Designing a nanobody against a DUF2442 protein

How does a binder grip a surface where greasy side chains lie among charged and polar ones? Covering hydrocarbon is usually favorable, but a polar group that loses its water needs a new partner. This is the problem posed by a DUF2442 domain-containing protein from Oscillochloridaceae, whose site mixes valines, isoleucines, acidic residues and a histidine across strands and loops. All structures and binding effects here are model predictions, and experiments might show otherwise.

The target sequence is: MQLMDIVAVELIEDFRVRLTFSDHTMREVDLWPYIRRGPIFARVRDDTSFFRQIEIRDGTIAWPNGADIDPNVLYYPDLQPAGWEHDRAPAS

The starting nanobody is: QVQLVESGGGLVQAGGSLRLSCAASESLSSFLMIGWFRQAPGPEREFVATILRINGKTYYRNSVKGRFTISRDNAKNTVYLQMNNMKPEDTAVYYCAALSGDGKVSTGVKQYWGQGTQVTVSS

In silico complex, binder last:
């Protein structure tokens, strides 16, 4: 299986982004479930200007403090790191 | 306006080879990635292969891996798809697709398509 990279990210609103993957797939994703926990994500979720400094780093989405999210968790919803918890389903 | 022009399509016997070319109207450095899709009658266009600007990393649809090779010539603004050991299921219109953008959040992205080239694999 070819693992995917993220090649572009676009901010939409709140914690929602549009991601473009290395197979040209474009998806709108709510990042909240991935940033709601963990000390490294505290500033990402609590400081809007820091959240908006999201960037592409070596095929991942990342922030200046070293927080990042694995593209394959975002591309393949069944691939999750051990110990990750889903907080809730989106309201929609 | 970005223009992508495919060439090299045609008729080939099963087991044969073809090489497709995609000439871009701009430097390949203006795209984050450029690659190939195909469409048989009916279904949506399916991904075939892409090459990223950074480090030339390549991605393939599983069904073509090991048979197809994507490559580029930056001096000619051209991307190639070498198709070997072709099968009747490879019959499709092949499209070049490129994603422009600089990867920065504020600039957005745009995807461009060529007009397509027919590839037919006879049994």
């Amino acid at each position: 299986m070819q693992l995917m990279d993220i090649v572009a990210v676009e901010l939409i609103e709140d914690f929602r982004v549009r991601l473009t993957f290395s197979d040209h797939t474009m998806r709108e994703v709510d990042l909240w479930p991935y940033i709601r926990r963990g000390p490294i994500f505290a500033r990402v979720r609590d400081d809007t200007s820091f959240f908006r400094q999201i960037e592409i780093r070596d095929g991942t989405i990342a922030w200046p403090n070293g927080a990042d999210i694995d593209p394959n968790v975002l591309y393949y919803p069944d691939l999750q790191p051990a110990g990750w918890e889903h907080d809730r389903a989106p309201a929609s | 306006q970005v223009q992508l022009v495919e060439s090299g399509g045609g008729l080939v016997q099963a087991g044969g080879s073809l090489r497709l070319s995609c000439a871009a109207s701009e430097s390949l450095s203006s795209f984050l990635m450029i690659g190939w899709f195909r469409q048989a009658p009916g279904p949506e266009r399916e991904f075939v292969a892409t090459i990223l600007r950074i480090n030339g990393k390549t991605y393939y649809r599983n069904s073509v891996k090991g048979r197809f090779t994507i490559s580029r010539d930056n001096a000619k603004n051209t991307v190639y798809l070498q198709m070997n050991n072709m099968k009747p299921e490879d019959t499709a219109v092949y499209y070049c697709a490129a994603l422009s953008g600089d990867g920065k959040v504020s600039t957005g992205v745009k995807q461009y398509w060529g007009q397509g080239t027919q590839v037919t694999v006879s049994s």

Numbering runs sequentially along each chain, without an antibody scheme, and every substitution is in the binder. At the start, binder M33, F37, T50 and Q111 gather around target H24, binder M33 and L52 cover target V7, and binder K57 and Y59 engage target D5.

What does K104→S/G108→K do in CDR3, where the original residues only graze target V9 and E10, respectively? Predicted affinity is far lower, and no reliable binding arrangement emerges. Such faint contacts do not explain the loss.

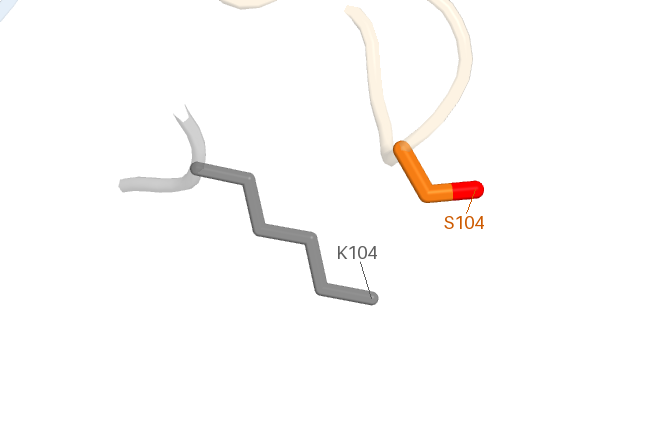
K104→S overlaid on the earlier pose, with the old side chain gray and the new one orange; target residues, blue elsewhere, are too distant to appear. Dashes in these pictures mark polar contacts in a single prediction; the description keeps to bonds found in a majority of the models.

And Y59→H/V109→M, given that Y59 hydrogen-bonds to target D5 and lies against D5 and S22, while V109 rests on target E10? The pair is predicted to destabilize the complex severely, leaving its geometry uncertain. Histidine may lack tyrosine's reach, though either substitution could be responsible.

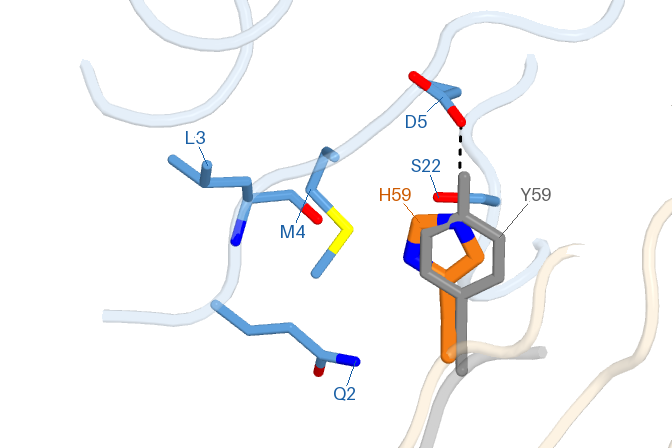
Y59→H with target Q2, L3, M4, D5 and S22.

Binder A97 brushes target H24, as binder K104 does target V9, so what comes of A97→Y/K104→R? Predicted affinity is lower. R104 still only brushes the valine. Binder Y97 and F47 now press on target H24, but binder Q111 loses its hydrogen bond and packing there, suggesting competition for space.

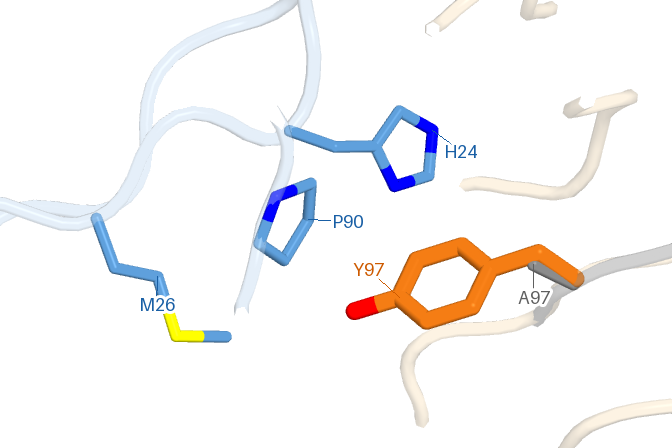
A97→Y with target H24, M26 and P90, the old binder overlaid on the new pose.

How does Q111→I fare, replacing a glutamine that hydrogen-bonds to target H24 and rests against it? This mutant has much lower predicted affinity and cannot be placed with confidence. Isoleucine has no side-chain amide, so a polar partner probably matters here.

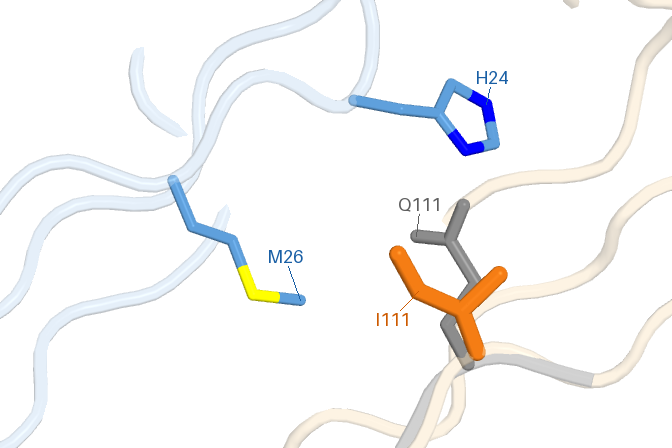
Q111→I overlaid on the earlier pose, with target H24 and M26.

What about L99→V/S100→A in CDR3, where L99 touches target T20 and S100 has no lasting contact? Predicted affinity is higher, and this becomes the best design so far, with both substitutions carried forward. V99 sits against target H24, while A100 remains without a steady partner. The shorter, branched valine may fit well beside the histidine, but neither substitution is tested alone.

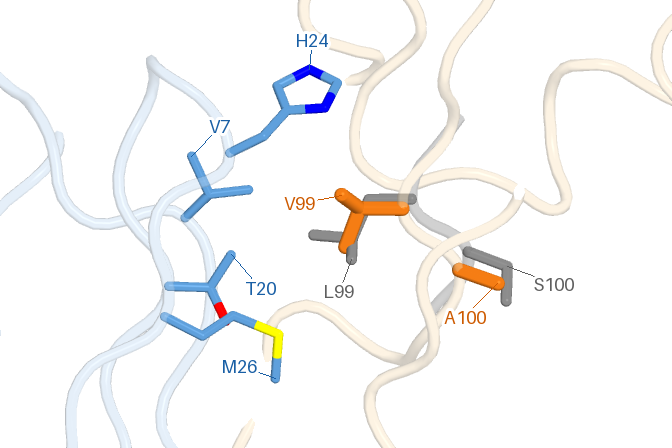
L99→V/S100→A with target V7, T20, H24 and M26.

On this new background, what follows from A97→L, at the alanine bordering target H24? It is predicted to destabilize the complex. Binder L97 and F47 gain contact with that histidine as T50 and V99 lose their packing on it, and binder S106 loses a backbone hydrogen bond to target V9. As with tyrosine, extra bulk seems to displace useful neighbors.

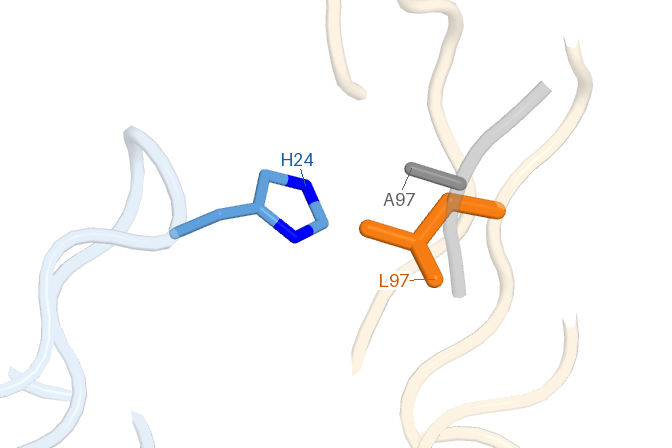
A97→L beside target H24.

Binder K57 in CDR2 forms a salt bridge with target D5, so what should we expect of K57→Q? Predicted affinity is about unchanged, and lysine stays. Glutamine scarcely reaches the aspartate, suggesting that the bridge contributes little overall, perhaps because water competes for both charges.

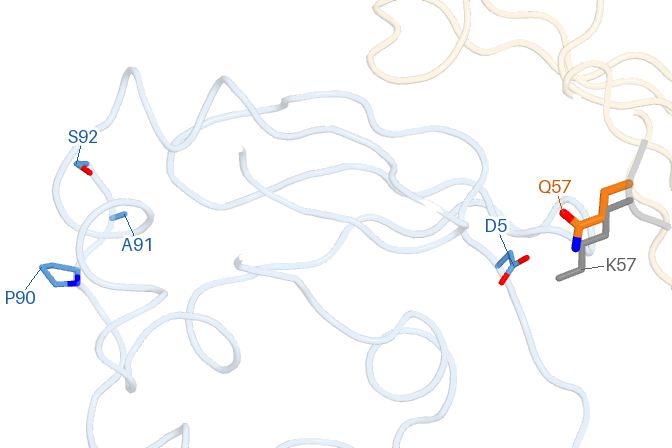
K57→Q with target D5, P90, A91 and S92.

What happens with G35→R/A97→G, both at positions lightly touching target H24? Predicted affinity falls sharply, with no dependable pose. Arginine may be too large for this part of CDR1, or the new glycine may loosen the base of CDR3.

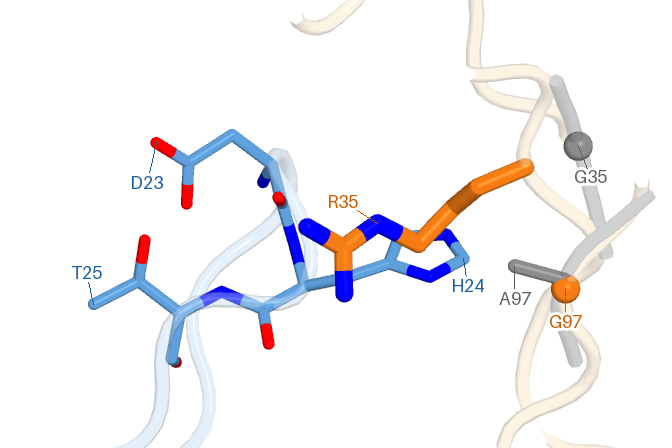
G35→R/A97→G overlaid on the earlier pose, with target D23, H24 and T25.

How does the complex respond to K57→R/Y59→Q, which replaces both the lysine paired with target D5 and the tyrosine on target D5 and S22? Strong destabilization is predicted. R57 keeps the salt bridge, and Q59 hydrogen-bonds to target S22 and the L3 backbone, while binder V109 loses its backbone bond to target E10. The new bonds may not repay the loss of tyrosine's contacts, although arginine could share the blame.

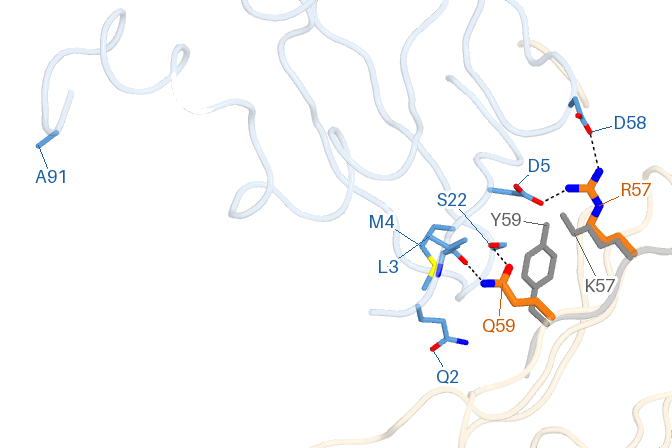
K57→R/Y59→Q with nearby target residues, including L3, D5 and S22.

Binder L32 in CDR1 skims target V7 and A8. Where does L32→N lead? Predicted affinity is far lower. Yet N32 hydrogen-bonds to the target V7 backbone, and binder Y59 and V105 gain contacts with target Q2 and V9. These gains do not explain the result; perhaps leucine supports the loop's shape.

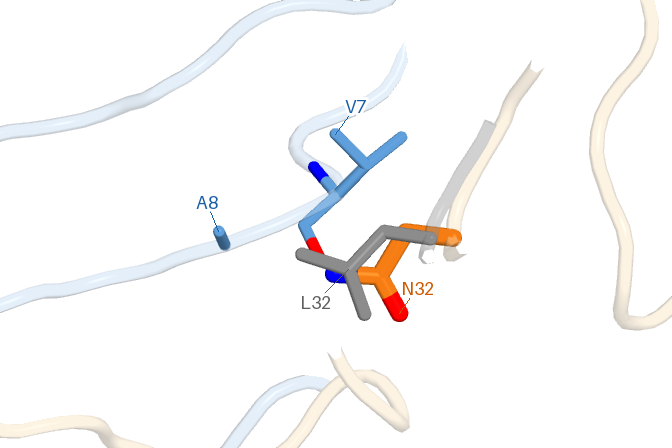
L32→N with target V7 and A8.

What of G101→A/Q111→I, when G101 has no steady partner and Q111 now only grazes target H24? The mutant is predicted to destabilize the complex greatly, and its placement is unresolved. This echoes the earlier isoleucine at 111, though a cost from alanine cannot be excluded.

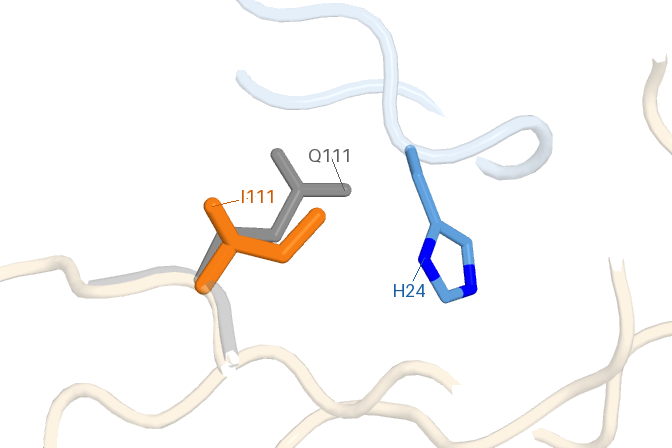
Q111→I overlaid on the earlier pose, beside target H24.

Returning to the salt bridge with target D5, which way does K57→F go? Predicted affinity drops steeply. F57 finds no lasting contact, the binder shifts, and its V109 no longer rests on target E10. Since glutamine is tolerated, the bulky nonpolar ring is a likelier cause than the missing charge.

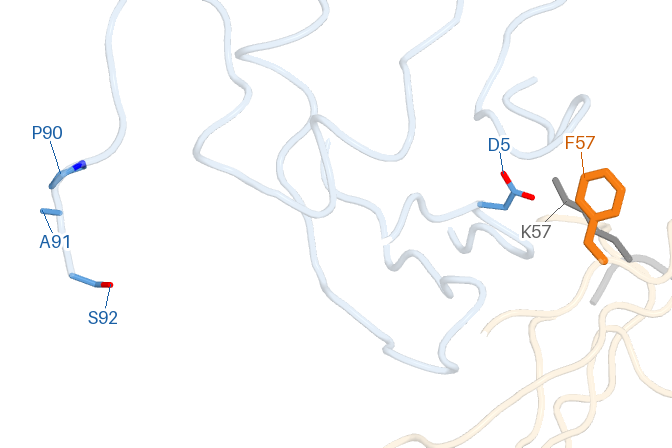
K57→F with target D5, P90, A91 and S92.

Binder L52 covers target V7, and binder G103 just reaches target V7 and I56. What does L52→M/G103→R bring? The result is much lower predicted affinity, without a trustworthy pose. Methionine may fit the valine poorly, or arginine may force charge against a greasy patch.

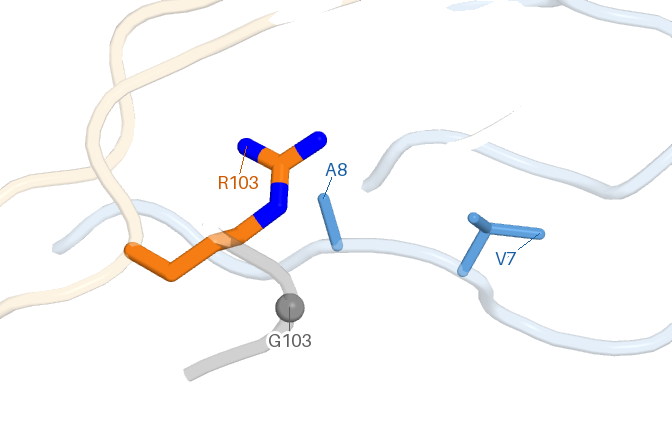
G103→R overlaid on the earlier pose, with target V7 and A8.

And if that same glycine near target V7 and I56 changes alone, as G103→M? Predicted affinity holds roughly level, so glycine is kept. M103 settles against target I56 and binder Y59 against target Q2. There appears to be room, but ordering a flexible side chain may cancel the benefit.

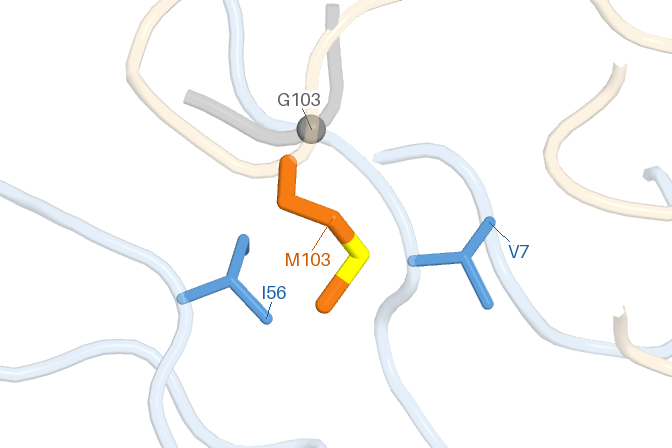
G103→M with target V7 and I56.

What is the effect of G35→N/G108→L, at glycines in faint contact with target H24 and E10, respectively? A large destabilization is predicted, and no convincing arrangement is found. Both sites may need glycine's small size or backbone freedom, but neither is ever changed alone.

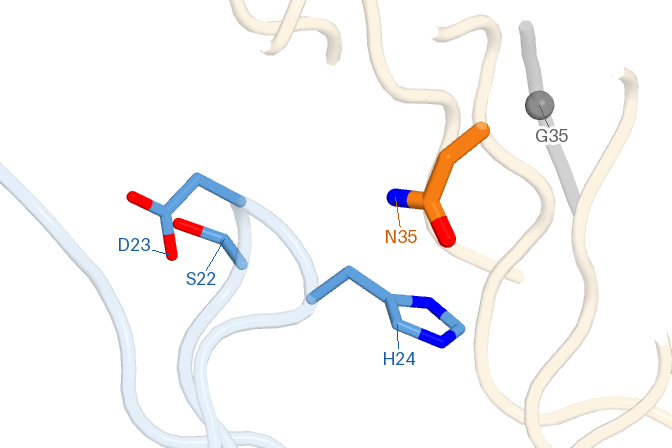
G35→N with target S22, D23 and H24.

How does K104→P turn out, at the CDR3 lysine that brushes target V9? It is predicted to stabilize the complex, and it is kept. P104 lies against target I56 and accepts a backbone hydrogen bond from target V9. Binder V105 moves from target L11 and I54 onto V9, binder Q111 bonds to the target H24 backbone, and binder M33 loses contact with target S22. Proline's ring may hold the loop in a shape suited to pairing with the target strand.

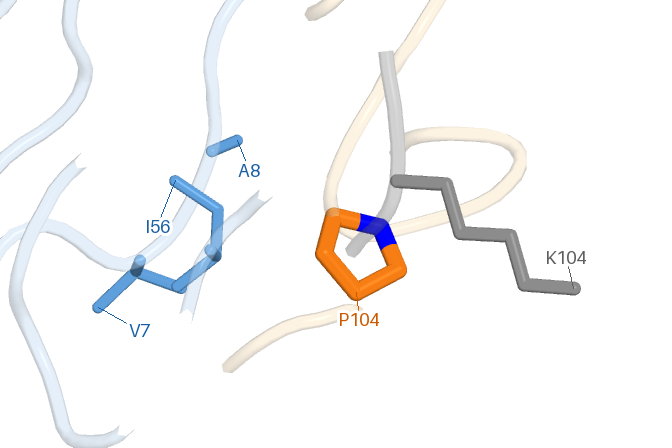
K104→P with target V7, A8 and I56.

The best design overall carries L99→V/S100→A/K104→P, with a confidently modelled interface and far higher predicted affinity than the start. Its sequence is: QVQLVESGGGLVQAGGSLRLSCAASESLSSFLMIGWFRQAPGPEREFVATILRINGKTYYRNSVKGRFTISRDNAKNTVYLQMNNMKPEDTAVYYCAAVAGDGPVSTGVKQYWGQGTQVTVSS

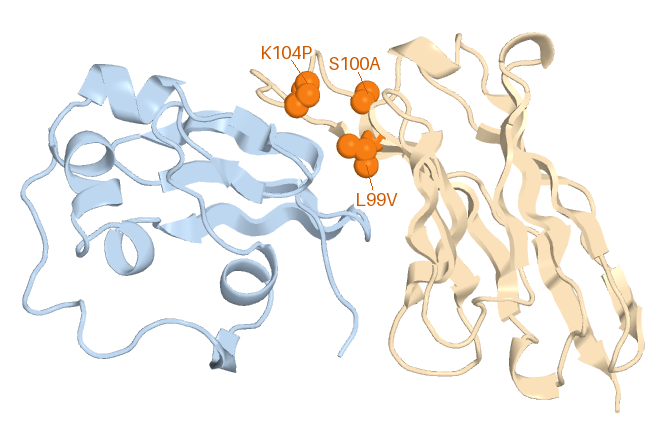
The final complex, with the target pale blue, the binder pale orange and the side chains of L99→V/S100→A/K104→P as orange spheres.

So what does this target want? The predictions favor a close fit around target H24, supplied by binder M33, F37 and a compact V99, with hydrogen bonds from polar T50 and Q111. They favor nonpolar cover for target V7 from binder M33 and L52, and, beside target D5, a tyrosine at binder position 59 with lysine or glutamine at 57. Along target V9 and E10, they favor backbone hydrogen bonds from binder P104, S106 and V109, supported by nonpolar packing.

In the binder, the predictions argue against bulk at 97, isoleucine at 111, phenylalanine at 57 and asparagine at 32, and less certainly against replacing the glycines at 35 and 108. Added contacts alone do not ensure higher predicted affinity, so each should be weighed against what it displaces.